Engineer: The target is an anti-sigma factor antagonist from an Armatimonadota bacterium.

Target sequence: MLKTRPRSPLLEVRTWEREEGTYLVECSGEVDIETAPRFRAALDEGLRPGTRRLVLDLRRVNFIDSVGVGHIVAVYKRLPPGARLRICTRNQHIRLLLEIAGLNGLSSVHDELDDALQAPA

Starting minibinder sequence: SSLLRRMLETDDPEEFRRLARRYFRQIVEALEARGYRLYRRRRGRPPSSREVERFIFDAADAMVEAVFGP

Folding the sequences together gives this model.
Amino acid sequence: MLKTRPRSPLLEVRTWEREEGTYLVECSGEVDIETAPRFRAALDEGLRPGTRRLVLDLRRVNFIDSVGVGHIVAVYKRLPPGARLRICTRNQHIRLLLEIAGLNGLSSVHDELDDALQAPA
Amino acid sequence: SSLLRRMLETDDPEEFRRLARRYFRQIVEALEARGYRLYRRRRGRPPSSREVERFIFDAADAMVEAVFGP
């Protein structure tokens, strides 16, 4: 039954500069050790010298493991000076993981993309 | 946490790797203490201690590559 059609990717990503200095990484699906290279590549596209804000939209992500958390920490460490990381998710299990990992002390976490885009510096 | 702060501060890949292993272990332990499992297996049973250890080491290695390599 699960093999009656072509497999969909376990993680889909879209990455673009929303406006000068603001990079948006939109993800859908699952982040785990198998999809981590795609997740990492998408985050790396936001690591430009002019990046002031990297917004990670995880609202369509239904699972992330510790490898995914590790890549979020890695991209935070590599942000340009003064740049900010913002994360969007409504998933309570993901919010708990971010809290346990200490990421809620490094990044604001929002339910809505508009809040993440408009939050003051 | 002091582990995360130290990871953010160090530029030494080997120090980072050692800290990352401890960091992931603390995350796994915190989730288990809350009765929560974040890692999944196709079999639907909890991973063995050896599988957890391999996951921690692989996750830390991936972080080192993401921060310091290539």
């Amino acid at each position: 039954m699960l093999k009656t059609r072509p497999r969909s990717p376990l993680l889909e990503v879209r990455t673009w500069e929303r406006e000068e200095g603001t990079y948006l990484v939109e993800c859908s699906g699952e982040v785990d050790i198998e999809t981590a290279p795609r997740f990492r590549a998408a985050l790396d596209e936001g690591l430009r010298p002019g990046t002031r804000r990297l917004v990670l939209d995880l609202r369509r992500v239904n699972f992330i493991d510790s490898v995914g958390v590790g890549h979020i920490v890695a991209v935070y460490k590599r942000l340009p000076p003064g740049a900010r990381l913002r994360i969007c998710t409504r998933n309570q299990h993901i919010r708990l993981l971010l809290e346990i990992a200490g990421l809620n002390g490094l990044s604001s976490v929002h339910d809505e993309l508009d809040d993440a885009l408009q939050a003051p510096a | 946490s002091s582990l995360l702060r130290r990871m953010l501060e160090t530029d030494d890949p080997e120090e980072f790797r050692r800290l990352a292993r401890r960091y992931f272990r603390q995350i796994v332990e915190a989730l288990e203490a809350r009765g929560y499992r974040l890692y999944r297996r196709r079999r639907g049973r909890p991973p063995s201690s050896r599988e957890v250890e391999r996951f921690i080491f692989d996750a830390a290695d991936a972080m080192v590559e993401a921060v310091f390599g290539p």

Analyst: Nothing here is measured in an assay; all structures and effects on binding are a model's predictions.

Engineer: Would Met63Thr make the binder better?

Analyst: Probably, yes. Met63, in the binder's third helix, lies against the target's Gly70 and Val73, while threonine reaches only Gly70. Elsewhere, binder Asp11 gains a salt bridge to target Lys77, and binder Glu65 a backbone hydrogen bond with target Arg40. A compact side chain may let the helices settle together more closely. This design becomes the current lead.

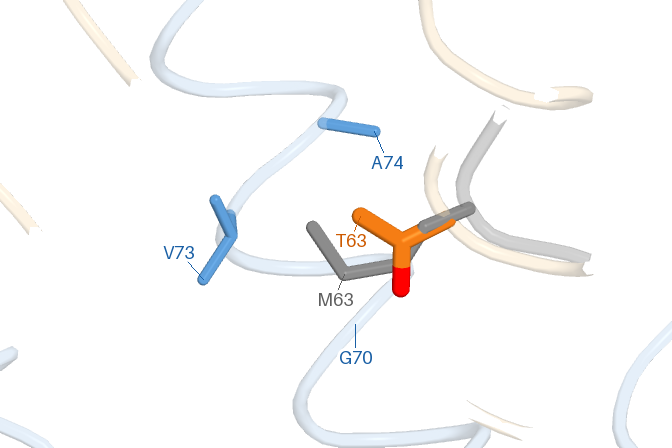
Met63Thr near target Gly70, Val73 and Ala74, with the old side chain gray, the new one orange and target residues blue. Throughout, dashed lines are the polar contacts of just the one model drawn; some don't hold up in repeat predictions, and the text doesn't count them.

Engineer: Does Glu65Asp strengthen or weaken the complex?

Analyst: Neither, in the prediction. Both acids make the backbone hydrogen bond with target Arg40 from this third-helix position, and a bond through the backbone need not depend on side-chain length. The current lead keeps Glu65.

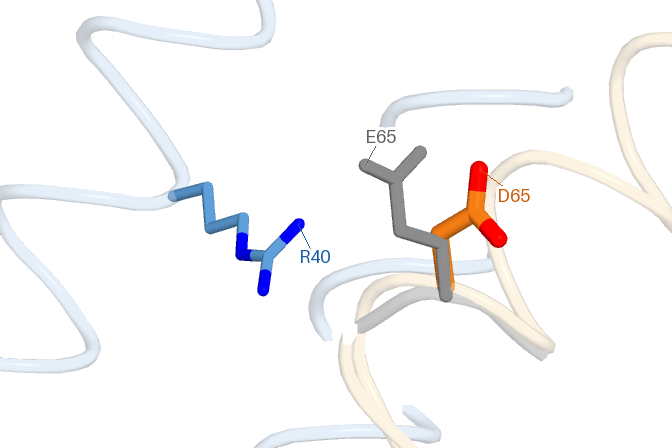
Glu65Asp beside target Arg40.

Engineer: What do you predict for target engagement with Leu38Phe + Arg40Pro + Arg54Ala?

Analyst: Probably stronger engagement. In the binder's loop, Leu38 touches target Asp65, Ser66 and Leu97, whereas phenylalanine only grazes Phe63 and Asp65. Binder Arg40 gives up salt bridges to target Glu30 and Asp32 and contact with Phe63, leaving proline resting on Asp32. Position 54, in the third helix, has no lasting contact either way.

Meanwhile, binder Tyr23, Arg37 and Arg42 gain contact with target Val69, Phe63 and Glu34, respectively. Proline may stiffen the loop in a useful shape, but no mutation can be credited alone. All three carry forward in the current lead.

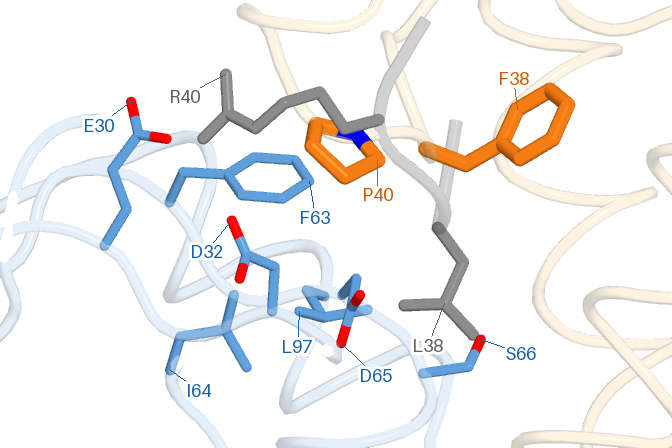
Leu38Phe + Arg40Pro, with target residues including Glu30, Asp32, Phe63, Asp65 and Leu97.

Engineer: Does Tyr39Val improve binding?

Analyst: No, predicted binding gets worse. Either residue only brushes target Phe63, but the neighbours in the binder's loop suffer. Arg37 leaves target Phe63, Pro40 leaves target Asp32, and Arg42 loses its salt bridge to that aspartate. Tyrosine may help hold the loop in position, so it stays.

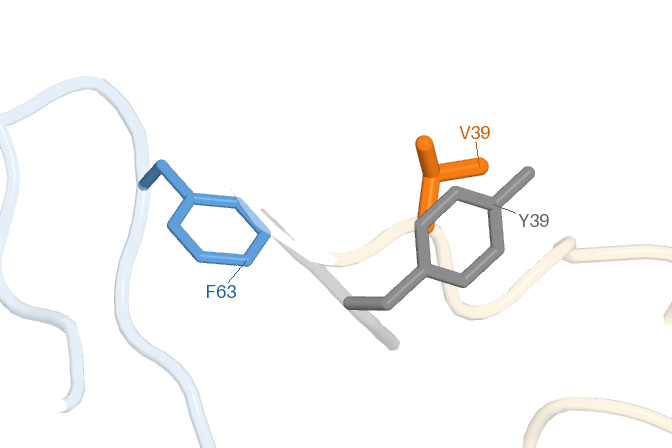
Tyr39Val beside target Phe63.

Engineer: Would Glu65Asp make a better binder now that the loop has changed?

Analyst: Probably not; it looks unchanged. In the current lead, Glu65 only skims target Arg40, and aspartate does the same. The charge is preserved and there is little contact to lose, so Glu65 remains.

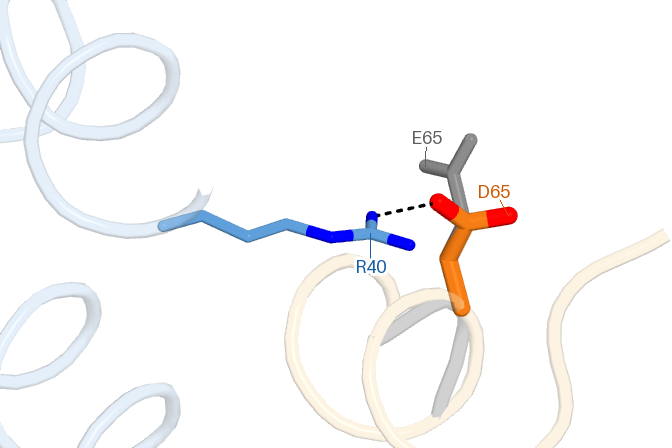
Glu65Asp near target Arg40.

Engineer: Is the complex stronger or weaker with Arg6Gln?

Analyst: It is expected to be neither. This position in the binder's first helix has no persistent target contact with either residue, which probably explains why its positive charge is dispensable. The current lead stands.

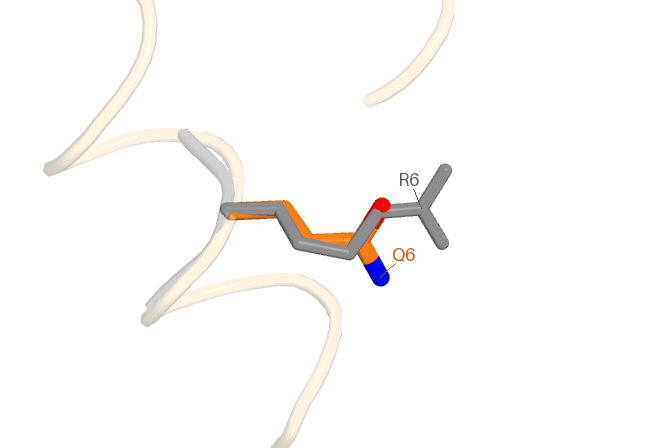
Arg6Gln, with no target residue close enough to draw.

Engineer: Predict the consequence of Leu4Ala for engagement.

Analyst: Probably weaker engagement. From the first helix, Leu4 nestles against a hydrophobic patch formed by target Val73, Gly102 and Leu106. Alanine makes only glancing contact with target Ala101, and binder Phe55 also loses target Asp65 and Ser66. A methyl group seems too small to cover the patch, so Leu4 stays.

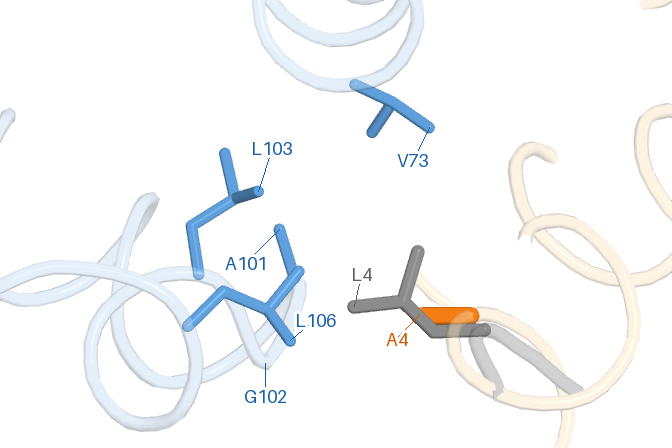
Leu4Ala among target Val73, Ala101, Gly102, Leu103 and Leu106.

Engineer: Does Glu9Trp improve binding?

Analyst: No, the prediction is roughly neutral. Both side chains sit at the fringe of the interface in the first helix, scarcely meeting target Lys77, so the large ring apparently finds nothing to bury itself against. Binder Arg42 gains a salt bridge to target Glu30 without evident benefit. The mutation is not kept.

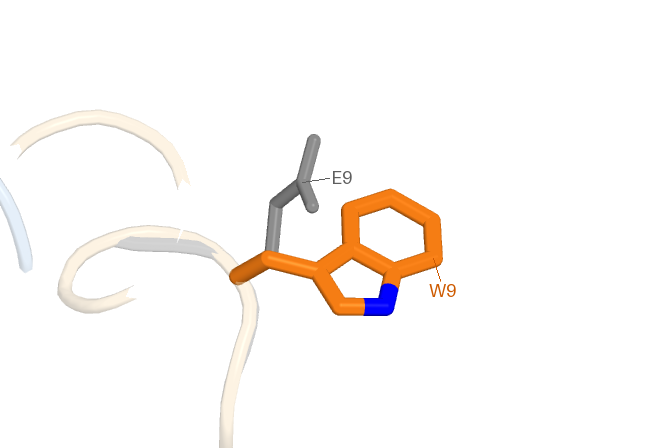
Glu9Trp, with no target residue near enough to show.

Engineer: Would Tyr36Met make the binder better?

Analyst: Probably not; it looks about the same. Methionine takes over this loop tyrosine's contacts with target His93 and Leu96, suggesting that a flexible nonpolar chain can stand in for the ring. Binder Leu31 gains target Leu97, while binder Phe55 loses target Asp65 and Ser66. The current lead retains Tyr36.

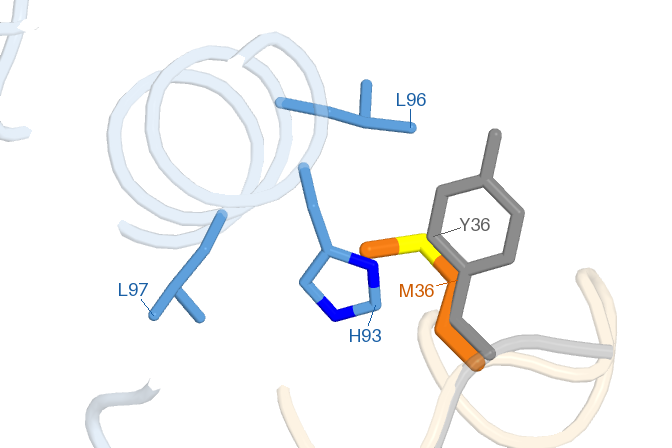
Tyr36Met beside target His93, Leu96 and Leu97.

Engineer: Does Arg34Val + Arg42Asn + Thr63Gln strengthen or weaken the complex?

Analyst: It is predicted to weaken it greatly. Binder Arg34, in the second helix, lies along target Leu96 and Ile100, while valine hardly reaches Leu96. Binder Arg42 forms salt bridges with target Asp32 and Glu34, and asparagine has no stable contact. Gln63 adds a hydrogen bond to the backbone of target Gly70 and touches Val73.

Binder Phe24, Tyr36 and Pro40 also lose target Val69, Leu96 and Asp32, respectively. Losing both nonpolar contact and charge pairing plausibly outweighs the new bond, though the individual effects cannot be separated. None is kept.

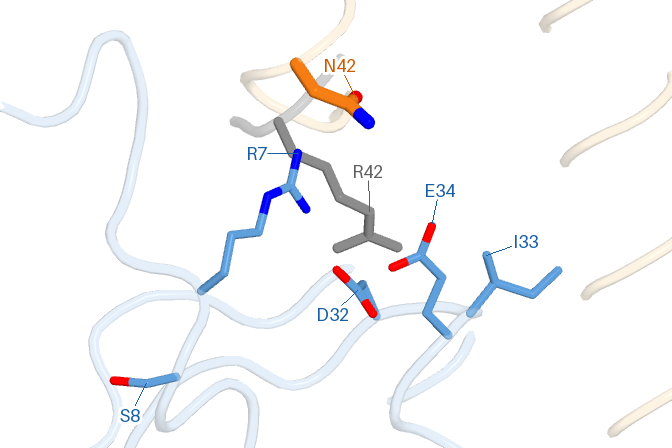
Arg42Asn, with target residues including Asp32, Ile33 and Glu34.

Engineer: What happens to engagement with Leu4Ile + Leu8Ile + Tyr39His?

Analyst: It probably weakens. Ile4 retains target Leu106 but trades Val73 and Gly102 for Leu103. Ile8, also in the first helix, preserves leucine's contacts with target Tyr76, Lys77 and Leu106, including the backbone hydrogen bond. His39 loses the faint touch on target Phe63.

Binder Arg5 gains a hydrogen bond to the backbone of target Gly105, binder Phe38 meets target Ser66, and binder Arg42 pairs with target Glu30. However, binder Arg37, Pro40 and Arg42 lose the same contacts as with Tyr39Val. That points toward position 39, although the isoleucines may contribute. The current lead is unchanged.

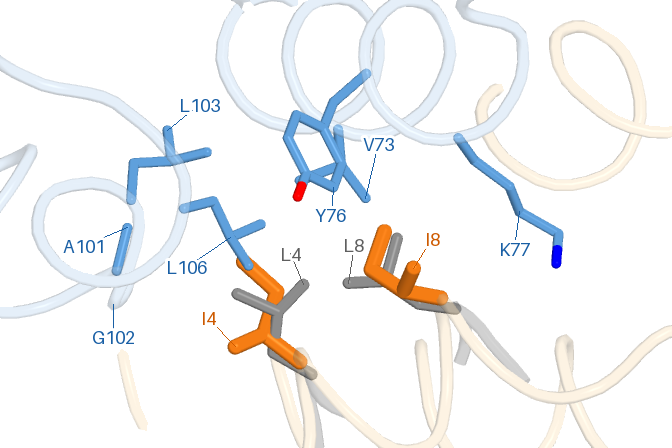
Leu4Ile + Leu8Ile, with target residues including Val73, Tyr76, Lys77, Leu103 and Leu106.

Engineer: Does Leu4Phe improve binding?

Analyst: No, modelled binding is worse. The ring keeps target Val73, Gly102 and Leu106 and adds Leu103, but binder Leu8 loses its hold on Leu106. The extra bulk may crowd out its neighbour. Taken with the alanine result, this suggests the patch suits leucine's size and shape, and Leu4 stays.

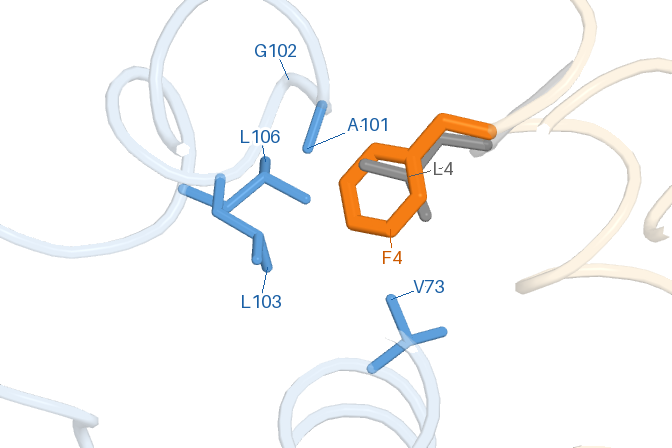
Leu4Phe among target Val73, Ala101, Gly102, Leu103 and Leu106.

Engineer: Would Arg42Ser + Phe55Gln + Thr63Asn make the binder better?

Analyst: Probably not; it looks worse. Ser42 lacks the salt bridges to target Asp32 and Glu34 and merely brushes Glu30. In the third helix, Gln55 gives up phenylalanine's contacts with target Asp65 and Ser66. Asn63 stays against target Gly70 and adds a hydrogen bond to its backbone, while binder Arg37 loses target Phe63. The missing charge is a likely contributor, but this design does not isolate it. All three are dropped.

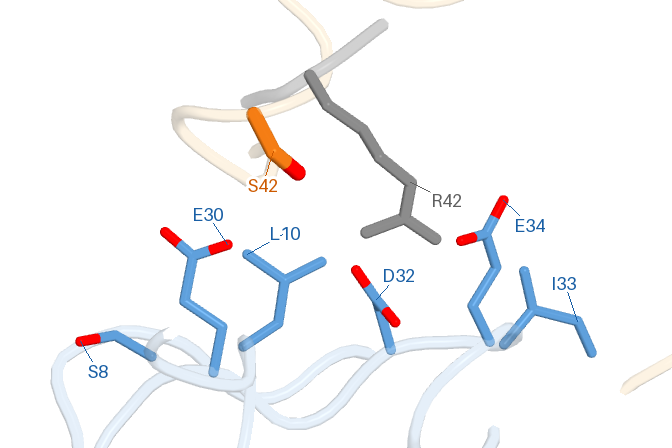
Arg42Ser, with target residues including Glu30, Asp32, Ile33 and Glu34.

Engineer: Is the complex strengthened or weakened by Tyr23Trp + Ile27Val + Ala66Gly?

Analyst: Weakened, according to the model. In the second helix, Trp23 keeps tyrosine's contacts with target Val69, Val73 and Ala101, including the hydrogen bond to Ala101's backbone. Val27 still meets target Ile100 and Ala101. Gly66 retains the backbone bond with target Arg78 but loses alanine's contact with target Arg40.

Binder Phe24 also leaves target Val69, and binder Arg42 no longer lies against target Glu34. Altered bulk may loosen the fit, and glycine tends to destabilise helices, but the cause is unresolved. The current lead stands.

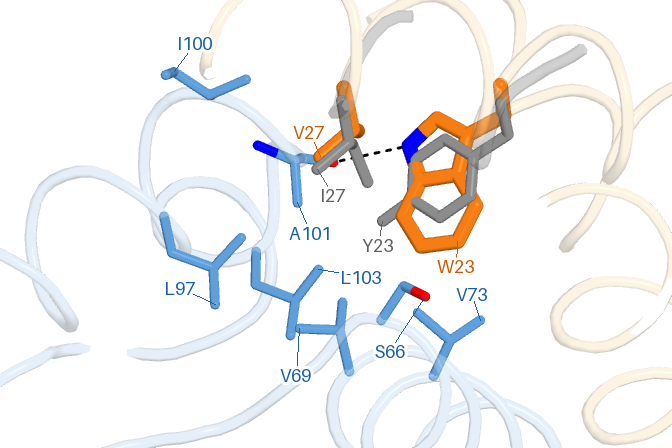
Tyr23Trp + Ile27Val, with target residues including Val69, Val73, Ile100 and Ala101.

Engineer: Predict the effect of Arg42Met on engagement.

Analyst: Probably weaker engagement. Methionine is long but uncharged, and it makes no lasting contact where arginine pairs with target Asp32 and Glu34. Binder Pro40 loses Asp32 too, although binder Phe38 gains target Leu97. This single mutation supports the inference from the asparagine and serine designs that the acidic loop favors a positive partner. Arg42 stays.

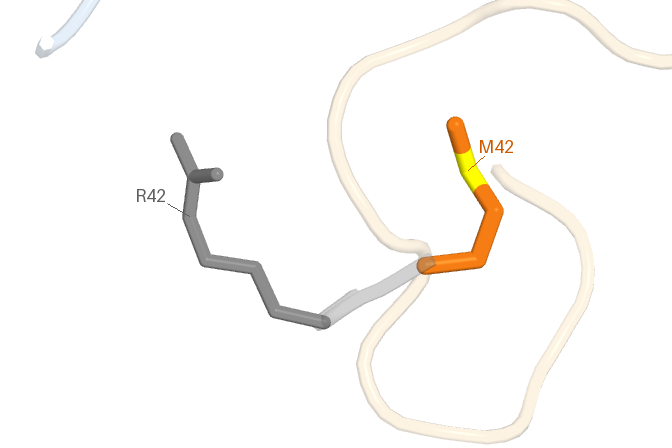
Arg42Met, with the old binder laid onto the new pose and no target residue close enough to draw.

Engineer: Does Glu9Asp improve binding?

Analyst: No, it is predicted to be roughly neutral. Aspartate, like glutamate and tryptophan, makes only marginal contact with target Lys77, so this position seems tolerant. Glu9 remains.

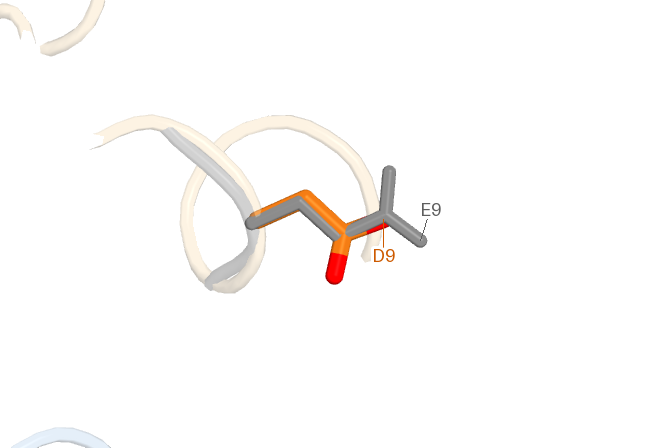
Glu9Asp, with no target residue within drawing range.

Engineer: Which design comes out best overall?

Analyst: The current lead, carrying Leu38Phe + Arg40Pro + Arg54Ala + Met63Thr. It is predicted to bind better than the starting design, with a confidently modelled interface.

Final sequence: SSLLRRMLETDDPEEFRRLARRYFRQIVEALEARGYRFYPRRRGRPPSSREVEAFIFDAADATVEAVFGP

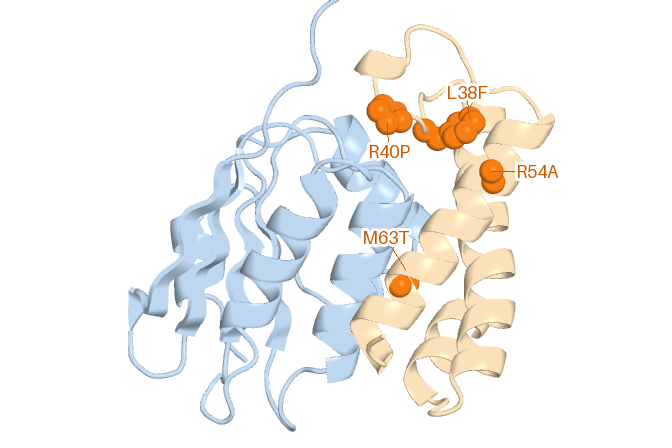
The final complex, with the target pale blue, the binder pale orange and side chains that differ from the start as orange spheres.

Engineer: What does this target want from a binder?

Analyst: The predictions favor well-fitted nonpolar side chains against its helices. Binder Leu4 and Leu8 cover the area around target Val73, Tyr76 and Leu106. Binder Tyr23 and Phe24 meet target Val69, while binder Ile27, Leu31 and the stem of Arg34 surround target Ile100. Compact threonine is preferred to methionine at binder position 63, opposite target Gly70. Backbone hydrogen bonds with target Lys77, Arg78 and Ala101 accompany this packing.

At the target's acidic Asp32 and Glu34, the predictions favor positively charged binder Arg42, in a loop containing Pro40 and apparently supported by Tyr39. Binder positions 6, 9, 36 and 65 tolerate the mutations tried. The predictions argue against shrinking or enlarging Leu4, replacing Tyr39 with a smaller residue, or removing the charge of Arg42.